The target is the response regulator protein TmoT from Burkholderiaceae.

Target sequence: MDTSHIVSIVDDDDAVRLATASLVRSFGWDVNDFASAEAFLNSGRVDQTSFLISDIRMPGMSGIELHDCLLKQGHAPPTIFITAFPTAVLHAQTQAQGALALLEKPVDANVIAHWLTTALGSP

Starting nanobody, numbered sequentially rather than by an antibody scheme: QVQLVESGGGLVQAGGSLRLSCAASGSTSGITQMGWYRQAPGKQRELVAAILLDGTIKYADSVKGRFTLSRDNAKNTVYLQMNSLKPEDTAVYYCNVFVRRRYWGQGTQVTVSS

A model of the two together, with the target as the first chain:
């Protein structure tokens, strides 16, 4: 049995973060959630993360900066970004970063499930 | 579950070329990311080049225009063509793949003499 099935969620909005974690758990995935990019990076949980769901705009390090840091160190898993404020510029930035998708809040359960299945298969 | 075999490293004069290969075997269905990282003595491991799940290829600024990452999906192999090598490219080069979790090769030494 593969032990690398943890989805990490990074979002400074407590309500959104906990709702997203609950949704992903309801699909059968194990979840760690973090209130900031720095909390995630300092958690000791980075190398066991199989999939990252991150808000873009957060105090301190942004979601895009987080992904770039992870990529440079060899720790970047498959990633989707979420945002309350999608723009064409932001879609282009996330595509250039190599993210699988940029999703508008509130996120669609079917879309999250699709990307998790695409990247990880079944729980 | 996934085994990585790196090859193609060695000693080369500055300005020369090397081609690194990394072949993945075992439970390789669903490889989503592949790439190369390097670590020089006393330095942190750094990205050289990676192919991400959406097909985006990312290069470190220090190697853009000199190194080319490619892959052969039929052989589960990724290649790093390194041209115009410089002494600062000297490092152990590590292959990296992601198949539900991250796997690393044992590394291959590249030494560029001046």
């Amino acid at each position: 049995m593969d032990t690398s099935h943890i989805v990490s969620i990074v979002d400074d909005d407590d309500a959104v973060r906990l709702a997203t974690a609950s949704l992903v758990r309801s699909f059968g995935w194990d979840v760690n959630d973090f209130a900031s990019a720095e909390a995630f990076l300092n958690s000791g949980r980075v190398d066991q993360t199989s999939f990252l769901i991150s808000d873009i705009r957060m105090p301190g390090m942004s979601g895009i900066e987080l992904h770039d840091c992870l990529l440079k160190q060899g720790h970047a898993p498959p990633t989707i970004f979420i945002t309350a404020f999608p723009t064409a510029v932001l879609h282009a930035q996330t595509q250039a970063q190599g993210a699988l998708a940029l999703l508008e809040k509130p996120v669609d359960a079917n879309v999250i499930a699709h990307w998790l299945t695409t990247a990880l298969g079944s729980p | 579950q996934v085994q990585l075999v790196e090859s193609g490293g060695g000693l080369v004069q500055a300005g020369g070329s090397l081609r690194l290969s990394c072949a993945a075997s075992g439970s390789t269905s669903g490889i989503t990311q592949m790439g190369w990282y390097r670590q020089a003595p006393g330095k942190q491991r750094e990205l050289v080049a990676a192919i991400l799940l959406d097909g985006t290829i990312k290069y470190a600024d220090s190697v853009k225009g000199r190194f080319t990452l490619s892959r052969d999906n039929a052989k589960n192999t990724v290649y790093l063509q390194m041209n115009s090598l410089k002494p600062e490219d000297t490092a152990v080069y590590y292959c990296n793949v992601f198949v539900r979790r991250r796997y690393w090769g044992q590394g291959t030494q590249v030494t560029v003499s001046s």

All structures and binding effects described here are computed predictions, not measurements.

The first design makes the change R100G in the nanobody's CDR3 and performs about as well in silico as its parent, the best design so far. Arg100 lies against the target's His5 and hydrogen-bonds to it, while its backbone bonds to the target's Ser50. Glycine keeps only the backbone bond, which suggests that the arginine side chain is dispensable here. The starting nanobody remains the parent.

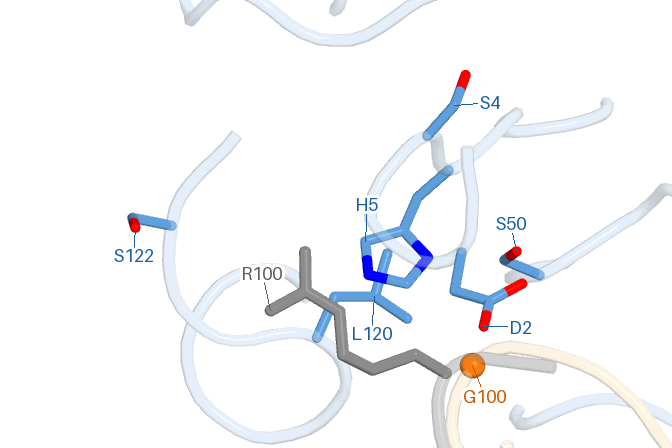
R100G near the target's His5 and Ser50, with the old side chain gray, the new one orange and target residues blue. The close-ups each come from a single predicted structure, whose polar contacts are dashed; the text goes by what most predictions agree on, which may be fewer bonds.

R102D, also in CDR3, gives a far poorer predicted binder. Arg102 rests on the target's Gly74 and His75 and hydrogen-bonds to the backbone of Gly74 and Ala76. With aspartate, the model finds no reliable binding arrangement. A short, negative side chain cannot donate hydrogen bonds to backbone carbonyls, which may explain the loss.

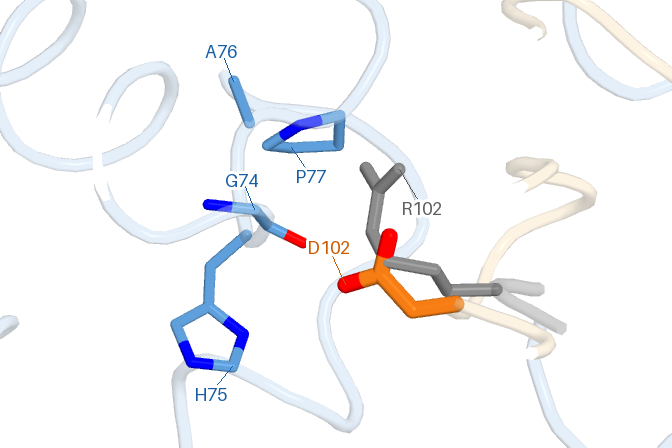
R102D laid onto the parent's pose, beside target residues Gly74 to Pro77.

In CDR1, Q33F is expected to reduce affinity. Gln33 only grazes the target's Ala76, Pro77 and Pro78. Phenylalanine instead meets the target's Leu100, and the nanobody docks differently. The ring may be too bulky for the original arrangement, so a new hydrophobic contact need not be a gain.

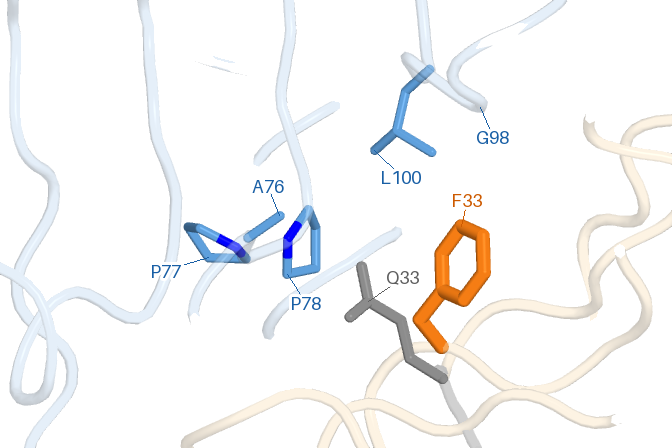
Q33F with the target's Ala76, Pro77, Pro78, Gly98 and Leu100.

With R100Y, the design underperforms its parent in silico by a wide margin. Tyrosine keeps the backbone bond to the target's Ser50 and lies against His5 and Leu120, but forms no hydrogen bond to His5. Elsewhere, the nanobody's Leu47 loses contact with the target's Leu71, and its Thr56 with Gly98. Since glycine is tolerated, the likelier problem is that the rigid ring disturbs the wider fit.

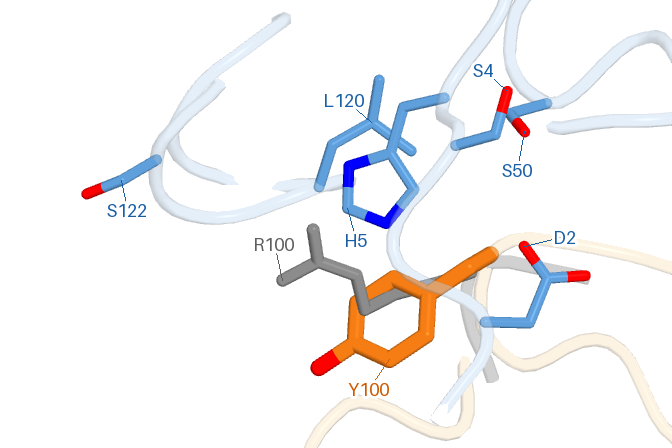
R100Y among the target's His5, Ser50 and Leu120.

The CDR2 change L52T is expected to reduce affinity sharply. Leu52 covers the target's Gly98, and the threonine variant has no dependable pose. Glycine leaves its backbone exposed for a neighbor to lie against, and the shorter, more polar threonine probably covers that surface poorly.

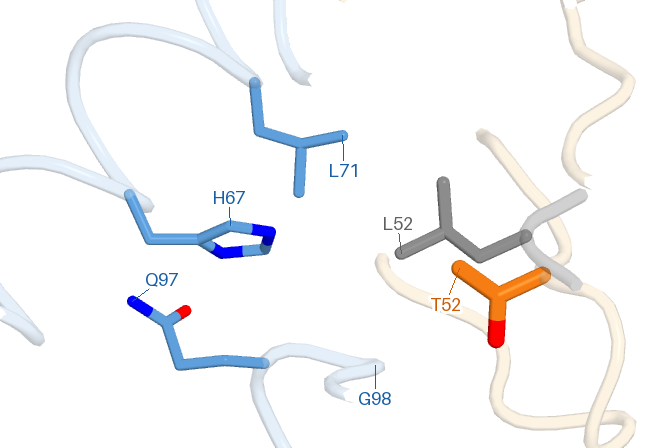
L52T near the target's His67, Leu71, Gln97 and Gly98.

F98Y, in CDR3, makes a poorer predicted binder. Phe98 sits against the target's Ser50, Pro77 and Pro78. Tyrosine keeps the proline contacts and trades packing on Ser50 for a hydrogen bond to its backbone. That bond may not repay the cost of stripping water from the hydroxyl and fitting it into a close space.

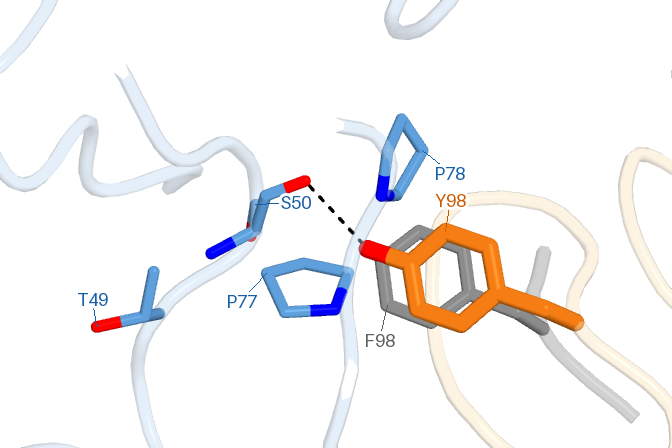
F98Y beside the target's Thr49, Ser50, Pro77 and Pro78.

At the same position, F98I underperforms severely in silico. Phenylalanine's contacts with the target's Ser50 and prolines give way to a complex that cannot be modelled with confidence. Hydrophobicity alone seems insufficient: a flat aromatic face stacks well on proline rings, and branched isoleucine offers no such face.

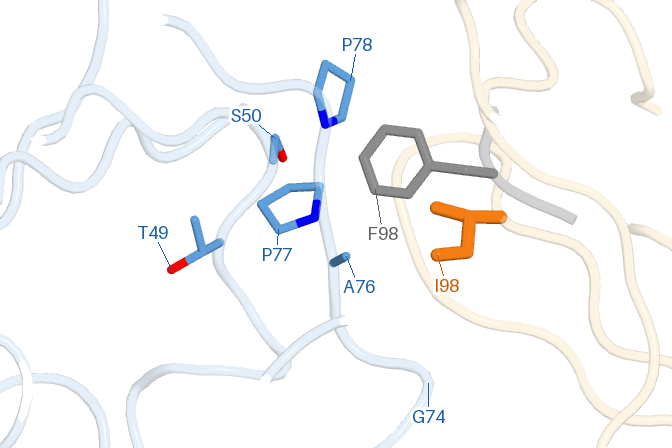
F98I with the target's Ser50, Ala76, Pro77 and Pro78.

K58R, in CDR2, is expected to enhance affinity. Lys58 lies along the target's Leu71 and hydrogen-bonds to the backbone of Ala96. Arginine keeps the Leu71 contact, bonds to the backbone of Gln97 instead, and adds a salt bridge with the target's Asp68. Its broad guanidinium group can engage several partners at once, a plausible source of the gain. This design becomes the parent.

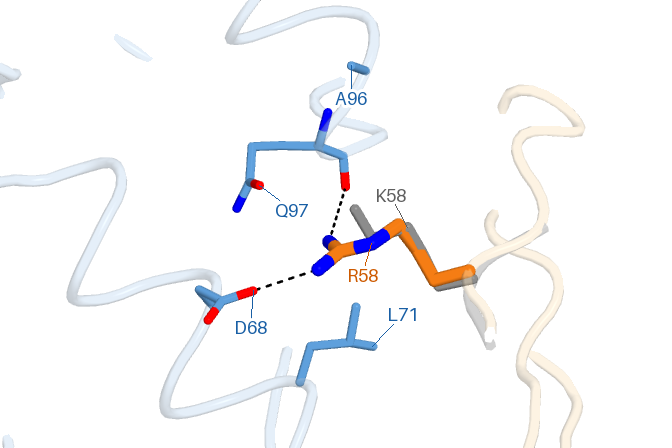
K58R among the target's Asp68, Leu71, Ala96 and Gln97.

Adding M34R in CDR1 yields a poorer predicted binder. Neither methionine nor arginine touches the target consistently, so the contacts do not explain the result. This position usually points into a nanobody's core, where a charge could unsettle the fold.

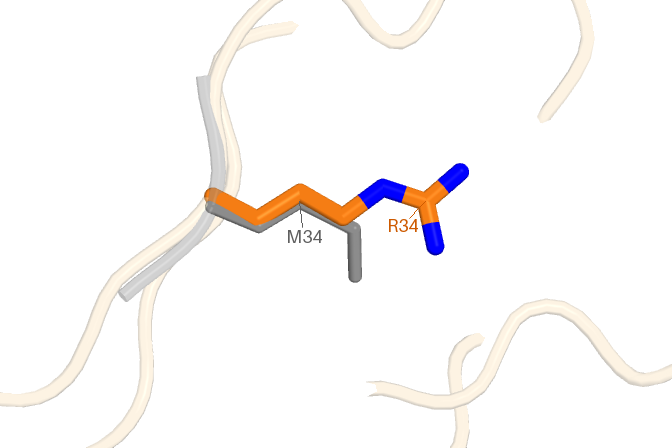
M34R, with no target residue close enough to be drawn.

The R102K design underperforms in silico. In the current parent, Arg102 forms a salt bridge with the target's Asp47 and a hydrogen bond to the backbone of Gly74. Lysine still rests on Gly74 and His75 but makes neither polar interaction. The nanobody's Thr32 also leaves the target's Pro78, and its Arg100 no longer bonds to His5. Together with the aspartate result, this suggests that arginine's reach and hydrogen-bonding geometry matter beyond its charge.

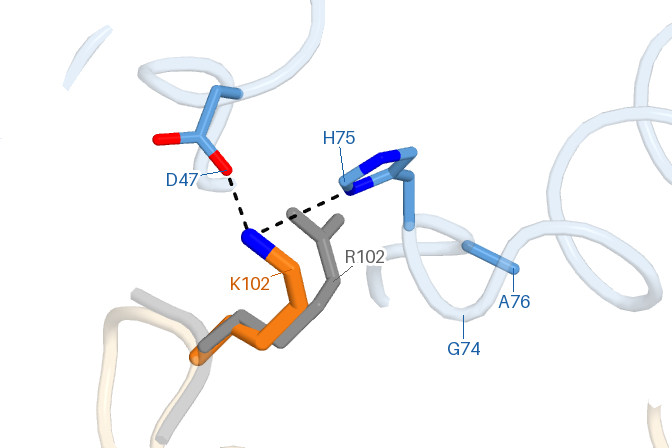
R102K beside the target's Asp47, Gly74, His75 and Ala76.

T56S, which removes a methyl group in CDR2, is expected to reduce affinity. Thr56 leans on the target's Gly98, whereas serine makes no lasting contact. The nanobody's Thr32, Leu53 and Asp54 lose their hold on the target's Pro78, Ala119 and Gly98, respectively, and its Arg58 comes near the target's like-charged Lys72. The methyl group may help seat the whole loop.

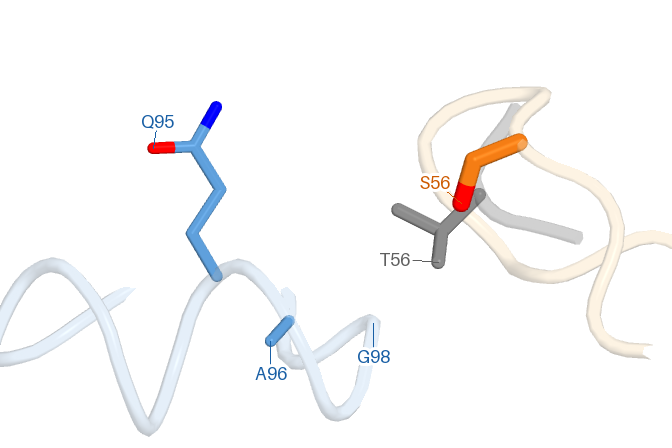
T56S near the target's Gln95, Ala96 and Gly98.

R100T produces a poorer predicted binder. In this parent, Arg100 hydrogen-bonds to the backbone of the target's Leu120 as well as to His5. Threonine loses these bonds, though it still touches His5 and keeps the backbone bond to Ser50. Glycine was tolerated in the earlier parent, so lost bonds may be only part of the story, and threonine's branching could also constrain the loop.

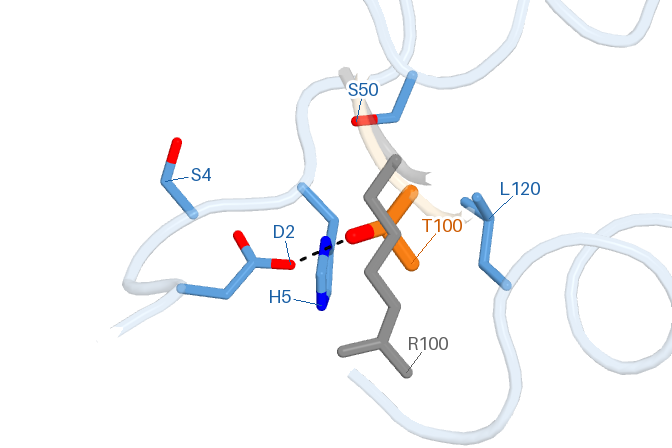
R100T with the target's His5, Ser50 and Leu120.

F98D is expected to reduce affinity greatly. Where Phe98 covers the target's Ser50, Pro77 and Pro78, aspartate leaves the model without a credible pose. It removes the aromatic face and brings a charge to a largely nonpolar patch, both probably costly.

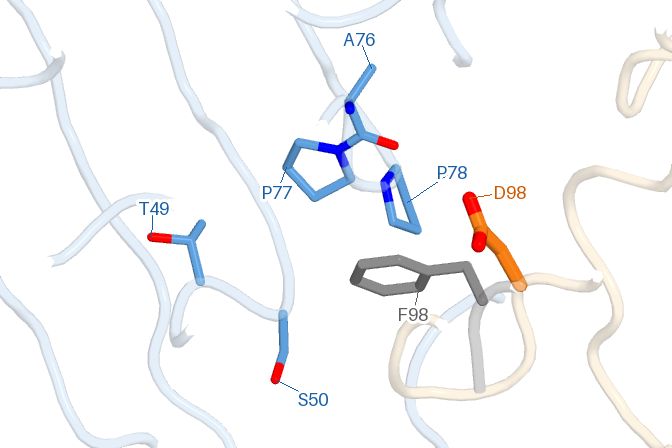
F98D near the target's Thr49, Ser50, Pro77 and Pro78.

With R100M, the nanobody is a much poorer predicted binder. Arginine's side chain bonds to the target's His5 and Leu120, while the methionine variant cannot be placed confidently. The contacts do not explain why this is so much more damaging than glycine. One possibility is that a side chain filling this space needs a suitable polar tip to pay its way.

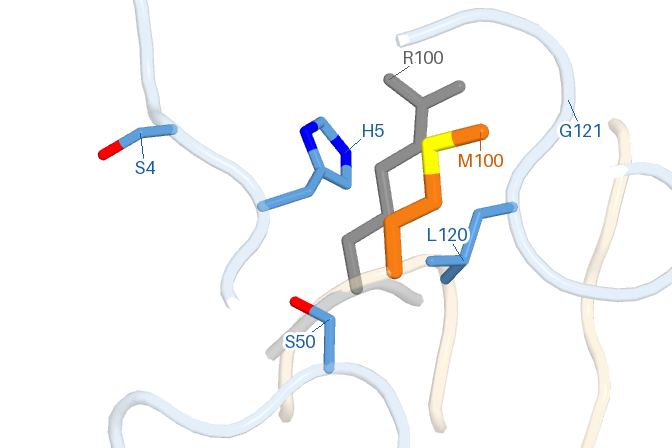
R100M among the target's His5, Ser50, Leu120 and Gly121.

The CDR2 change D54G outperforms the parent in silico. Asp54 lies against the target's Gly98 with no salt bridge, and glycine merely brushes the target's Leu100. Meanwhile, the nanobody's Arg58 gains packing against the target's Gln97. Removing an unpaired charge, or allowing a more relaxed turn, may let the loop settle closer. This design, carrying K58R and D54G, becomes the parent.

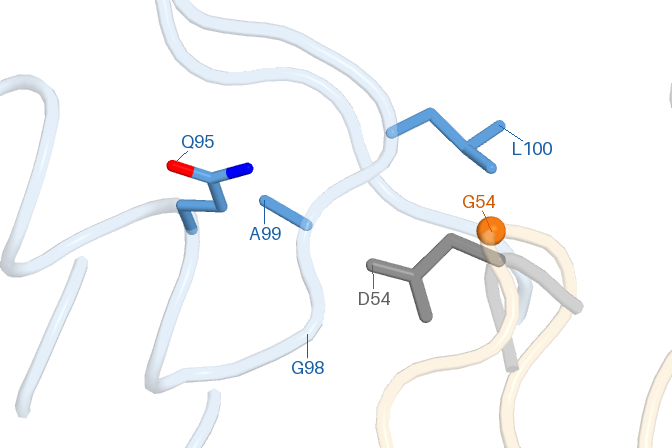
D54G beside the target's Gln95, Gly98, Ala99 and Leu100.

R58E underperforms heavily in silico. Arg58 pairs with the target's Asp68, lies against Leu71 and Gln97, and bonds to the Gln97 backbone. No trustworthy pose emerges with glutamate, which would face Asp68 with a like charge and cannot donate the backbone hydrogen bond.

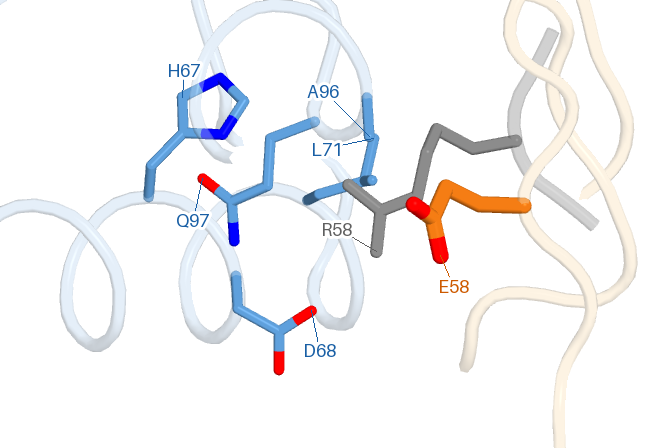
R58E near the target's Asp68, Leu71, Ala96 and Gln97.

R58L is expected to reduce affinity. Arginine's interactions with the target's Asp68, Leu71 and Gln97 disappear, and the nanobody adopts another pose in which Leu58 meets the target's Leu100. Leucine offers nonpolar surface but no charge or side-chain hydrogen bonds, which seem to help fix the original orientation.

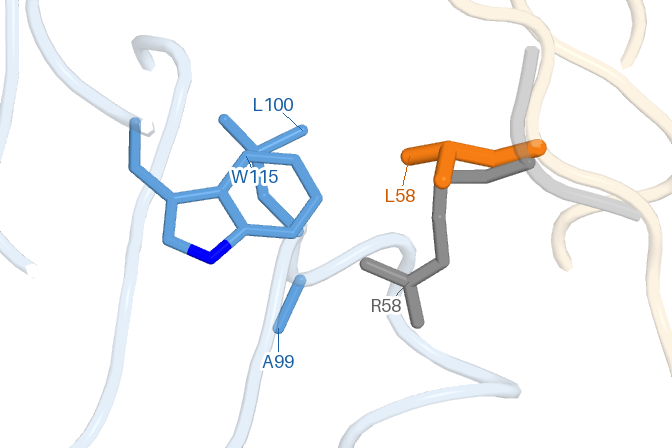
R58L with the parent laid onto the new pose, near the target's Ala99, Leu100 and Trp115.

The T56Y design is a poorer predicted binder. In this parent, Thr56 touches the target's Gly98 and hydrogen-bonds to the backbone of Gln95. Tyrosine instead lies on the target's Ala96 and bonds to its backbone. The nanobody's Leu47 and Leu53 lose contact with the target's Leu71 and Ala119, while Arg58 loses its bond to Gln97 and approaches Lys72. As serine also falls short, the site appears to suit threonine's size and shape.

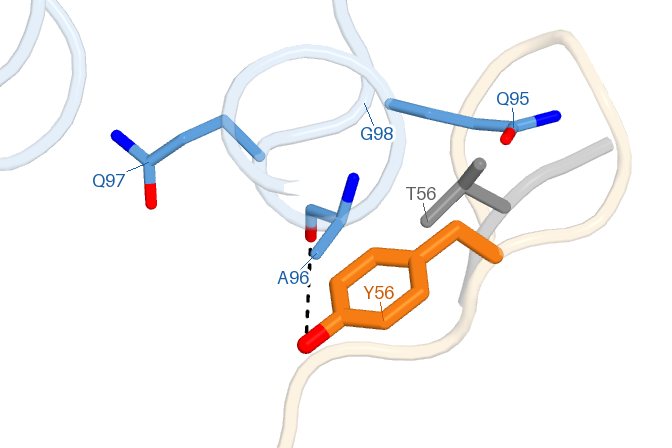
T56Y beside target residues Gln95 to Gly98.

The best design overall carries K58R and D54G. It is a far better predicted binder than the starting nanobody, and its interface is modelled with confidence.

Final sequence: QVQLVESGGGLVQAGGSLRLSCAASGSTSGITQMGWYRQAPGKQRELVAAILLGGTIRYADSVKGRFTLSRDNAKNTVYLQMNSLKPEDTAVYYCNVFVRRRYWGQGTQVTVSS

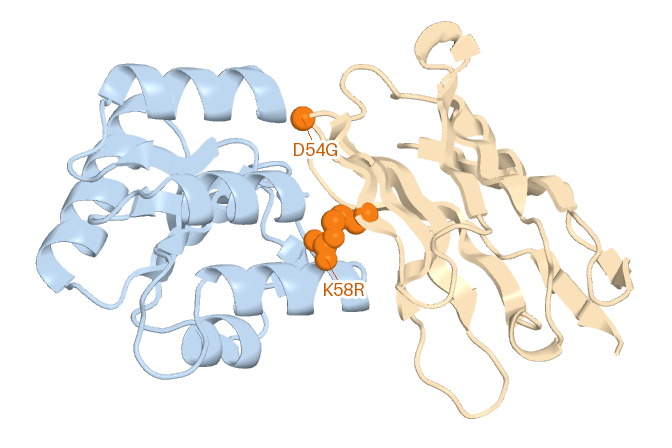
The final complex, with the target pale blue, the nanobody pale orange and the side chains that differ from the start as orange spheres.

Against TmoT, the predictions favor a CDR2 with arginine at 58, pairing with the target's Asp68 while reaching Leu71 and Gln97. Around the target's Gly98, they favor leucine at 52, threonine at 56 and glycine over aspartate at 54. In CDR3, they favor phenylalanine at 98 against the target's Pro77 and Pro78, and arginine at 102 along Gly74 to Ala76. Position 100 bonds to the target's Ser50 through its backbone and suits arginine, though glycine is tolerated in the starting design.

The nanobody's framework residues Tyr37, Leu47 and Trp104 meet the target's Leu71, Lys72 and Gly74, while its Thr32 and Leu53 reach Ala119 and Leu53 also touches Leu100. These positions go untested, so their preferences are unknown.

The predictions argue most strongly against acidic residues at 58, 98 or 102, isoleucine at 98, threonine at 52, and tyrosine or methionine at 100. They also disfavor aromatic bulk at 33 or 56, arginine at 34, leucine at 58 and threonine at 100. Even conservative changes, such as F98Y, R102K and T56S, are expected to cost affinity.